The starting design is an antibody Fv that sits across helices and strand edges of a NIPSNAP family protein from Micrococcales.

Target sequence: MTFELRTYRSTPGRIDSLLARFRDHTDAIFATHGMVSLGYWVSDSDADTLIYVLRHDGDPALNWAAFQADPAWQAAKATSIEGGEIVADIQSIMMSPTDFSRAM

Starting design: VH: EVKLVESGGGLVKPGGSLKLSCAASGFTFSNYSMSWVRQSPEKRLEWVAEVSTSGSLKYYPDTVTGRFTISRDNAKNILYLEMSSLRSEDTAMYYCTRRFEDYFFHFLFEYWGQGTLVTVSA VL: DILLTQSPASLSASVGETVTITCRASENVDFFLAWYQQKQGKSPQLLVYNTKVRYEGVPSRFSGSGSDTQFSLKINTLQPEDFGTYYCQHGHKRPFTFGGGTKLEIK

In silico complex, binder last:
């Protein structure tokens, strides 16, 4: 199992739209591609920053390719950007667990 | 069929300006971020500009920041690159590209036009 | 900026041979590496992305591998249409940079 830390900065004032896309679409679609979210957080110091952690069951490169090609995701993305972009920046850090982590 | 057709290249003196256009067809243009990538006479590839789907977010490498401006007209399906203060090292084939994905770290140049040549020479 | 160094810069091979082209990144790019093929007189075309995922229509004789800073493109059983120049490109963070290219020529 491989873990991934994802940091999204929304375009100014669009954090609620970004959260809605994750709540209503993205999280469920992840699950169909071996991508299990461990939590979603908004930064206390920057309300436009969403942070989440994924567990990849399988190869992250293949999981992301399948997720990206999913018509349900493509439709959700296209709808979410009709009023303009909601994401300004994304960062990703691939992570390996330590032996003292609680069960995940 | 996705088509990207660049135009507006030519010969320009150092310090000059030029505006490139890219006509897009075969897809919903406003759903995709667009980029310009150039290829030098030595065949080196360099990403030089990116614009978000609405046109509101624009990104450039340090090599062209302040001199190049990307823009788009979603009503006409045209991507633009305005170039100013041109230098000899800006001589290249300029390709219009459509990005594979807007919101992932997997920034890829999926479709490329045939390019338009810009030559900067005294 | 992340520097991508390709090896070799040029390579001669015969139809039917198997070749491997490498790409080394100056920083960890995880799996965010793509390969492009450029035939003479044409624009580049996407071949492989996410290190090892073949783009639609790309033959199975092309395979990508690697991770982090070391990547390879393997072309099994070369065909006449495979000669040209190959570029790696990272999509990890801006600026997105390309390797210097590997020219694959017929022997």
């Amino acid at each position: 199992m491989t873990f991934e830390l994802r940091t999204y900065r929304s375009t100014p004032g669009r954090i609620d739209s970004l959260l809605a896309r994750f709540r209503d679409h993205t999280d469920a679609i992840f699950a169909t591609h071996g991508m299990v979210s461990l939590g979603y957080w908004v930064s206390d110091s920057d309300a436009d920053t969403l942070i989440y952690v994924l567990r990849h069951d399988g190869d992250p490169a293949l999981n992301w390719a399948a997720f990206q090609a999913d018509p349900a995701w493509q439709a959700a993305k296209a709808t979410s950007i009709e009023g303009g972009e909601i994401v300004a920046d994304i960062q990703s850090i691939m992570m390996s667990p330590t032996d003292f982590s609680r069960a995940m | 069929e996705v088509k990207l057709v660049e135009s507006g290249g030519g010969l320009v003196k150092p310090g000059g300006s030029l505006k490139l256009s890219c006509a897009a067809s075969g897809f919903t243009f406003s759903n995709y971020s667009m980029s310009w990538v150039r290829q030098s006479p030595e065949k080196r590839l360099e990403w030089v500009a990116e614009v978000s789907t609405s046109g509101s977010l624009k990104y450039y490498p340090d090599t062209v920041t302040g001199r190049f401006t990307i823009s788009r007209d979603n009503a006409k399906n045209i991507l633009y690159l305005e170039m100013s203060s041109l230098r000899s090292e800006d001589t290249a084939m300029y390709y219009c590209t459509r990005r594979f994905e807007d919101y992932f770290f997997h920034f890829l140049f999926e479709y490329w036009g045939q390019g338009t040549l810009v030559t900067v020479s005294a | 900026d992340i520097l991508l160094t390709q090896s070799p810069a040029s390579l001669s091979a015969s139809v039917g041979e198997t070749v491997t082209i490498t790409c080394r990144a100056s920083e960890n790019v995880d799996f965010f590496l793509a390969w492009y093929q450029q035939k003479q007189g044409k624009s580049p075309q996407l071949l492989v992305y996410n290190t090892k995922v073949r783009y639609e229509g790309v033959p199975s004789r092309f395979s990508g591998s690697g991770s982090d800073t070391q990547f390879s493109l393997k072309i099994n059983t070369l065909q006449p249409e495979d000669f040209g120049t190959y570029y790696c490109q990272h999509g990890h963070k801006r600026p997105f940079t390309f390797g210097g290219g590997t020219k694959l020529e017929i022997k």

Structures and binding effects here are all computed, and none has been measured. Numbering runs sequentially along each chain. Antibody residues are marked VH or VL, and unmarked residues are the target's.

CDR-H2 surrounds the target's loop residue Glu85 with hydrogen bonds. CDR-H3 reaches Trp64, Gln68 and Lys77, while VL covers the helix from Pro60 to Ala65 and the strand bearing Ser92 and Met94. Each mutant is built on and compared with the template, the best design so far, initially this one.

The first mutant has threonine in place of VH Glu101, which touches Gln68 and forms a salt bridge with Lys77, and leucine in place of VL Val53, which rests on Ala65. It is predicted to impair binding severely. The threonine keeps only Gln68, although VH Asp102 takes over the bridge. The leucine moves to Leu62 and neighbouring VL contacts disappear, so disturbed packing may contribute.

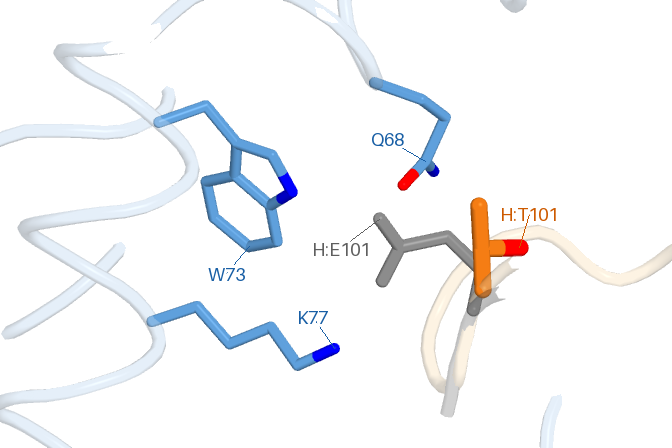
Threonine in place of VH Glu101 near Gln68, Trp73 and Lys77, with the old side chain gray, the new one orange and target residues blue. Only one of the repeated predictions is pictured each time, with dashes for its possible hydrogen bonds; the description keeps to bonds found in a majority of the models.

Next, asparagine stands in place of VH Glu101, isoleucine in place of VH Phe105, which lies against Ile90, and tyrosine in place of VL Val53. Computed binding goes far down. The Fv shifts, with the asparagine bonding to the backbone of Ala61 and Trp64, the isoleucine meeting Ser92 and the tyrosine grazing Asp59. These contacts apparently cannot make up for those lost at Lys77, Ile90 and Ala65.

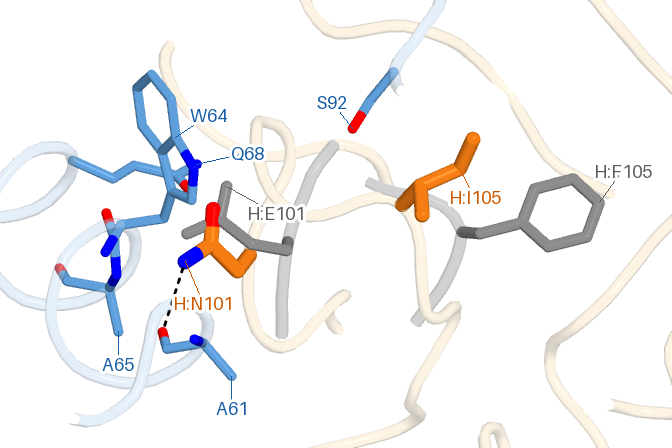
Asparagine in place of VH Glu101 and isoleucine in place of VH Phe105 near Ala61, Trp64 and Ser92, with the old binder laid onto the new pose.

Another mutant puts phenylalanine in place of both VH Ser54 and VH Ser56, hydrogen-bond partners of Glu85, and methionine in place of VH Glu101. It greatly underperforms in silico. VH Phe54 lies along Ile81, Gly84 and Glu85, but neither ring can donate a hydrogen bond, and methionine touches Lys77 without pairing its charge. Lost polar partners probably explain the drop.

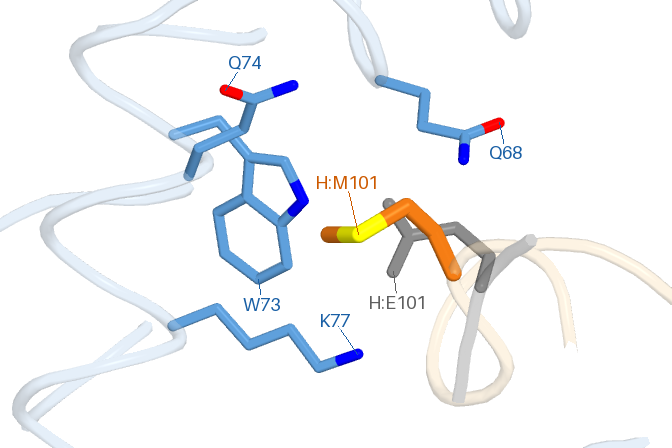
Methionine in place of VH Glu101 near Gln68, Trp73 and Lys77.

Arginine in place of VH Glu101 comes with leucine in place of VH Phe104, which touches Trp64, and threonine in place of VL Val53. The set is expected to reduce affinity sharply. The pose shifts, and the leucine reaches Trp64, Phe67 and Trp73, but the arginine finds no lasting partner and CDR-H2 loses bonds to Glu85. A positive charge may be unwelcome near Lys77.

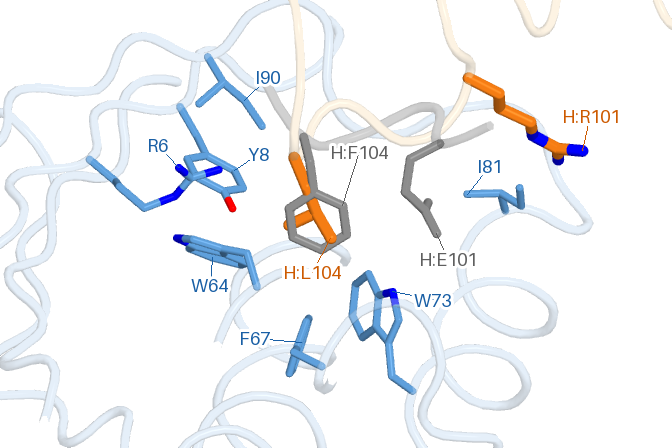
Leucine in place of VH Phe104 and arginine in place of VH Glu101, with Arg6, Trp64, Phe67 and Trp73.

Now arginine goes in place of VH Gly55, which brushes Glu85, tyrosine in place of VH Phe104, and isoleucine in place of VL Phe31, which spans Pro60, Ala61, Trp64 and Met94. This mutant is far inferior by the score. No reliable arrangement of the complex emerges, so contacts cannot explain the result.

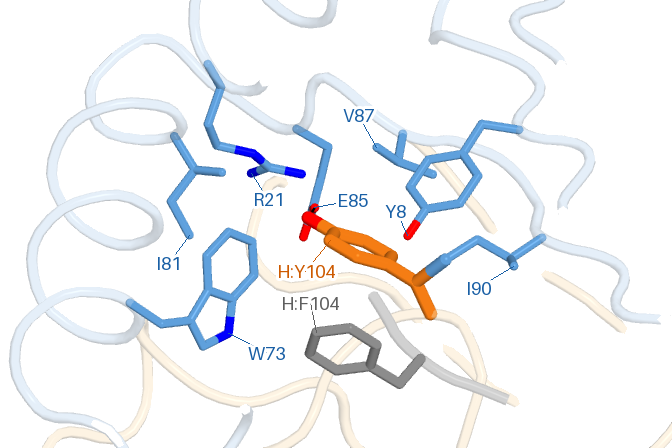
Tyrosine in place of VH Phe104, with Tyr8, Arg21, Trp73 and Val87.

The next has aspartate in place of VH Glu101 and glutamate in place of VH Tyr103, whose ring meets Lys77, Ile81 and Val87. It outperforms the template in silico and succeeds it. The aspartate keeps the Lys77 bridge, now joined by VH Asp102, and hydrogen-bonds to Trp73. VH Glu103 pairs with Arg21 and bonds through its backbone to Arg6 and Tyr8. Acidic groups seem to suit this basic patch, though the replacements share the credit.

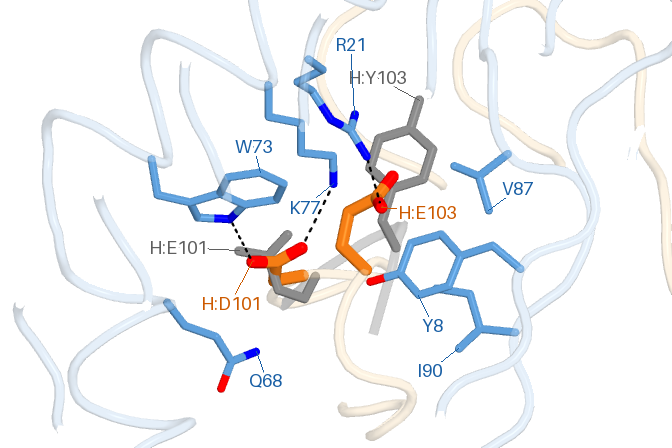
Glutamate in place of VH Tyr103 and aspartate in place of VH Glu101, with Tyr8, Arg21, Trp73 and Lys77.

Phenylalanine in place of that new VH Asp101 is paired with isoleucine in place of VL Asn50, which bonds to the backbone of Ala61. Computed binding goes down. The ring settles against Gln74, Lys77 and Ala78, and the isoleucine against Ala61 and Ala65. The likely cost is polar, since the Ala61 bond is gone and VH Asp102 also loses its bridge to Lys77.

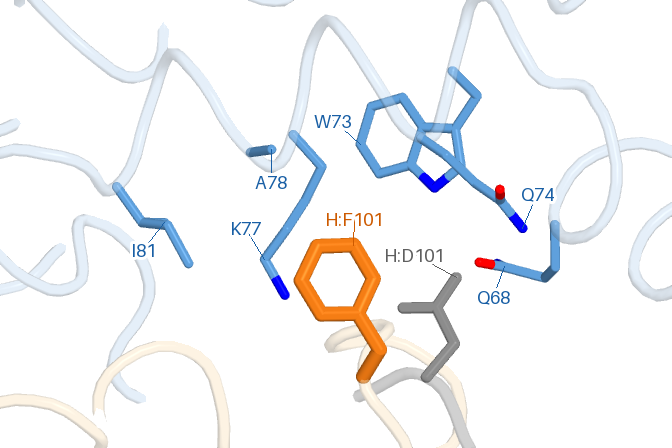
Phenylalanine in place of VH Asp101 near Gln74, Lys77 and Ala78.

Glycine then goes in place of VH Ser52, which bonds to Glu85, VH Asp101, which engages Gln68, Trp73 and Lys77, and VH Phe104, which touches Trp64 and Gln68. The combination is predicted to improve binding and becomes the template. The glycines make little contact, but Glu85 gains backbone bonds from VH Thr53 and VH Leu57, and VH Asp102 lies against Lys77, keeping its bridge. Extra room or flexibility may let these neighbours settle. Evidently VH 101 need not be acidic.

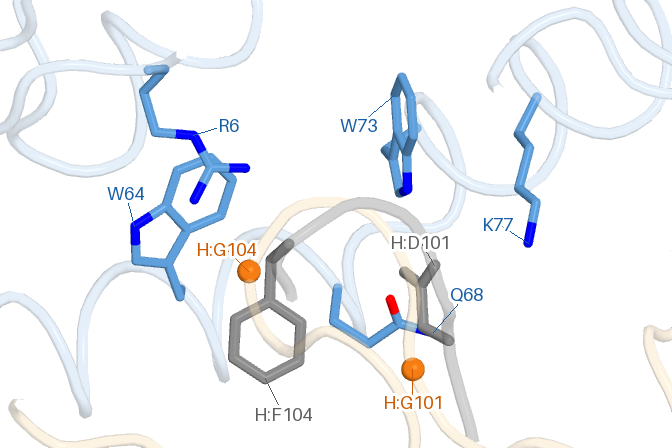
Glycine in place of VH Phe104 and VH Asp101, with Arg6, Trp64, Gln68 and Lys77.

Histidine in place of VH Phe107 and arginine in place of VL Lys93 alter residues with no persistent target contact. Computed binding is essentially unchanged, and the template stays. The new side chains are equally unengaged, which probably explains why.

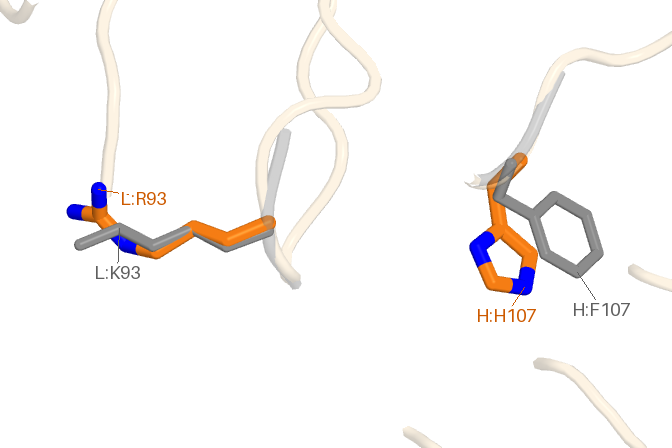
Histidine in place of VH Phe107 and arginine in place of VL Lys93, with no target residue near enough to draw.

Tyrosine in place of VH Ser54, at Glu85, accompanies glutamine in place of VH Asp102, which bonds to Gln68, Trp73 and Lys77. The pair is expected to reduce affinity. Glutamine keeps the Trp73 bond but cannot form a salt bridge. Tyrosine lies on Gly84 and Glu85, bonding only through its backbone, and VH Thr53 loses a Glu85 bond too. Either site could account for the decline.

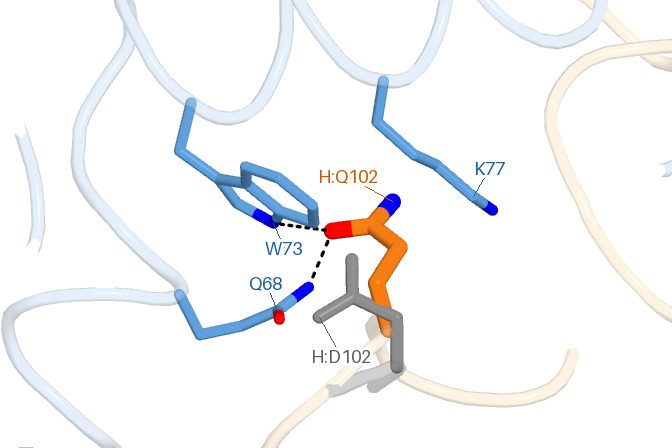
Glutamine in place of VH Asp102 near Gln68, Trp73 and Lys77.

Another mutant carries threonine in place of VH Ser54, aspartate in place of VL Tyr49, a framework residue on Ala65, and serine in place of VL Lys52, which pairs with Asp59 and touches Leu62. It underperforms by a wide margin in silico. Both VL replacements lose touch with the target, and the threonine meets only Gly84. A hydroxyl alone seems insufficient here, perhaps because branching changes its aim.

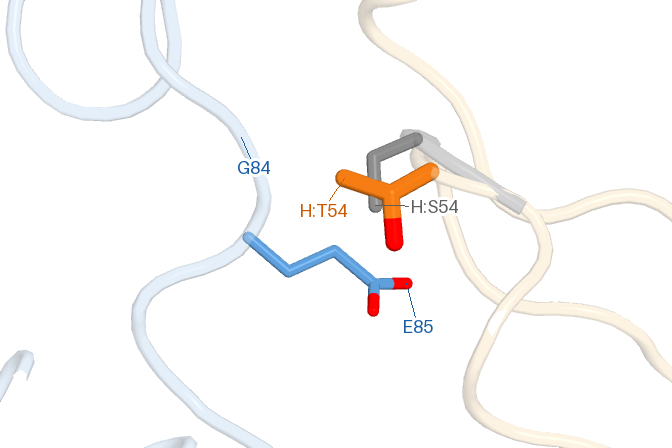
Threonine in place of VH Ser54 beside Gly84 and Glu85.

Arginine in place of VH Gly104, which skims Arg6 and Trp64, is combined with tryptophan in place of VL Tyr49. Predicted binding is heavily impaired. Tryptophan keeps the Ala65 contact. The arginine pairs with Glu4 but presses against the like-charged Arg6, and VH Glu103 loses contact with Trp64 and Phe67. Repulsion and crowding at VH 104 are plausible causes.

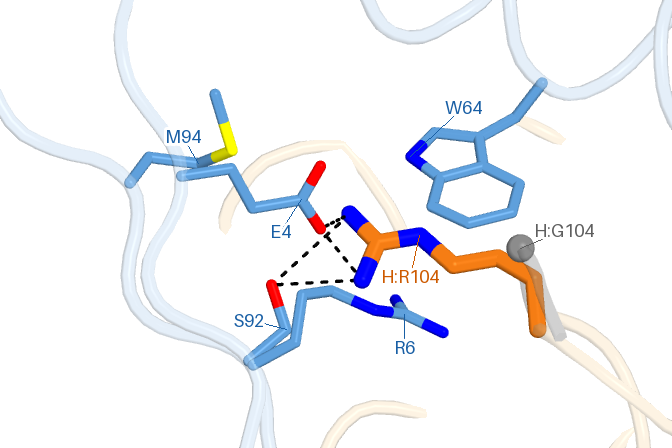
Arginine in place of VH Gly104 among Glu4, Arg6 and Trp64.

Next come glycine in place of VH His106, which has no lasting contact, methionine in place of VL Tyr49, on Ala65, and threonine in place of VL Asn50, on Ala61. The result is much inferior by the score. Neither glycine nor methionine holds the target, and threonine touches Ala61 without the hydrogen bond. VL Lys52 also leaves Leu62, suggesting a looser hold on this helix.

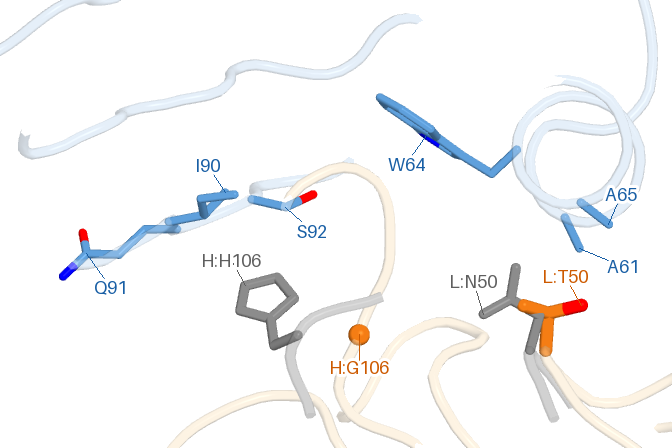
Threonine in place of VL Asn50 and glycine in place of VH His106, with Ala61, Trp64, Ala65 and Ile90.

A further mutant has arginine in place of VH Asn31, which grazes Ile81, leucine in place of VH Thr53, bonded to Glu85, and glycine in place of VH Arg99, which has no stable contact. Computed binding goes down. Arginine and leucine both lean on Ile81, but the threonine's hydroxyl is gone and VH Leu57 loses its Glu85 bond. Nonpolar contact seems a poor substitute.

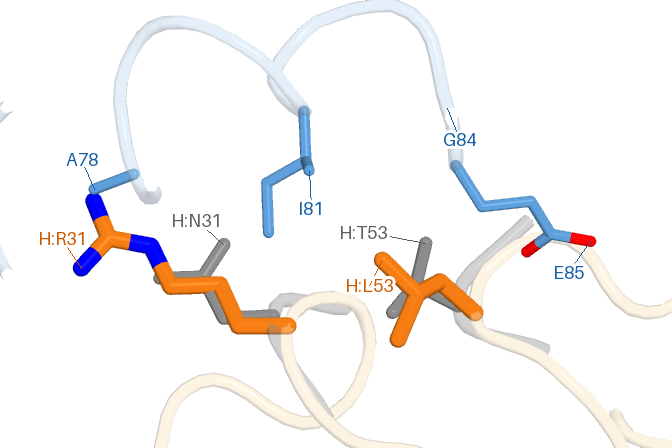
Leucine in place of VH Thr53 and arginine in place of VH Asn31 near Ile81, Gly84 and Glu85.

Glutamate in place of VH Asp102, the partner of Gln68, Trp73 and Lys77, joins aspartate in place of VL Asn50 and threonine in place of VL Val53, at Ala61 and Ala65. This is expected to reduce affinity greatly. The longer acid keeps only Lys77, and VH Glu103 loses its bonds to Arg6 and Tyr8. Both VL replacements make only faint contact, and aspartate lacks the amide that could donate to the Ala61 backbone. Length and donor groups may matter as well as charge.

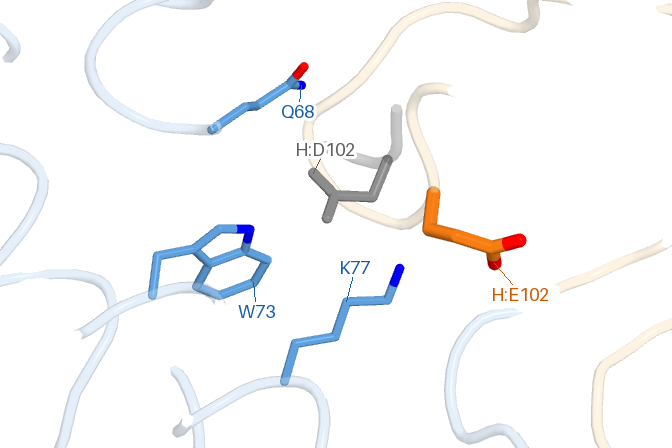
Glutamate in place of VH Asp102 near Gln68, Trp73 and Lys77.

Tryptophan goes in place of VL Phe32, on Ser92, and of VL Tyr49, on Ala65, with leucine in place of VL His92, which brushes the target's Ser92. This mutant outperforms in silico and becomes the template. VL Trp32 adds Trp64 and VL Trp49 adds Gln68, while the leucine stays peripheral. Broader rings probably cover the helix more fully. VL Trp49 also appeared in the unfavourable VH Arg104 mutant, which casts further suspicion on that arginine.

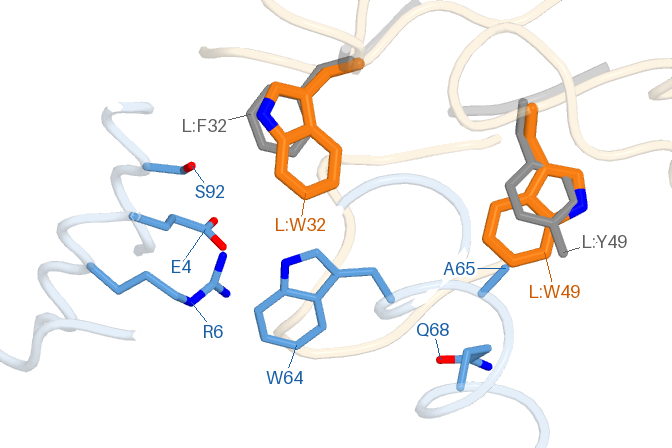
Tryptophan in place of VL Phe32 and VL Tyr49, with Trp64, Ala65, Gln68 and Ser92.

This is the best design overall, far superior to the start by the score and with a confidently modelled interface. It carries VH Gly52, Gly101, Glu103 and Gly104, and VL Trp32, Trp49 and Leu92.

Final design: VH: EVKLVESGGGLVKPGGSLKLSCAASGFTFSNYSMSWVRQSPEKRLEWVAEVGTSGSLKYYPDTVTGRFTISRDNAKNILYLEMSSLRSEDTAMYYCTRRFGDEGFHFLFEYWGQGTLVTVSA VL: DILLTQSPASLSASVGETVTITCRASENVDFWLAWYQQKQGKSPQLLVWNTKVRYEGVPSRFSGSGSDTQFSLKINTLQPEDFGTYYCQHGLKRPFTFGGGTKLEIK

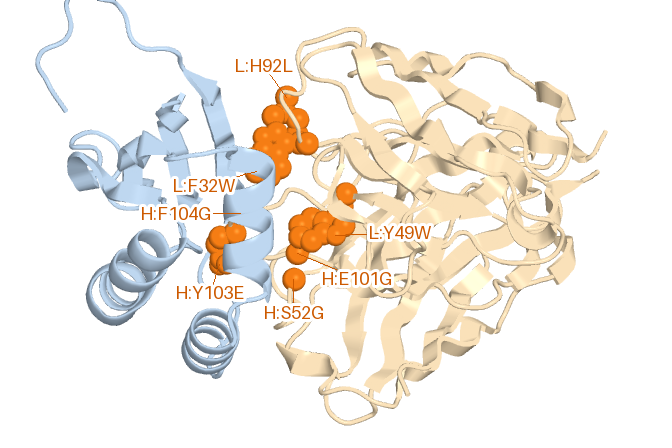
The whole final complex, with the target pale blue, the binder pale orange and side chains that differ from the start as orange spheres.

Because the replacements came in groups, the preferences at single positions are inferences. Around Glu85, the predictions favor small hydrogen-bond donors, namely VH Thr53, Ser54 and Ser56, supported by backbone bonds. At the basic patch they favor acids, with VH Asp102 for Lys77 and Trp73 and VH Glu103 for Arg21, flanked by glycines. Over Trp64 and its surroundings they favor aromatic rings at VH 105 and VL 31, 32 and 49, with VL Asn50 bonding to Ala61, VL Lys52 pairing with Asp59 and VL Val53 on Ala65. They weigh against bulky or branched substitutes for the serines at Glu85, positive charge near Arg6 or Lys77, a longer or neutral side chain at VH 102, and giving up the ring at VL 49 or the amide at VL 50.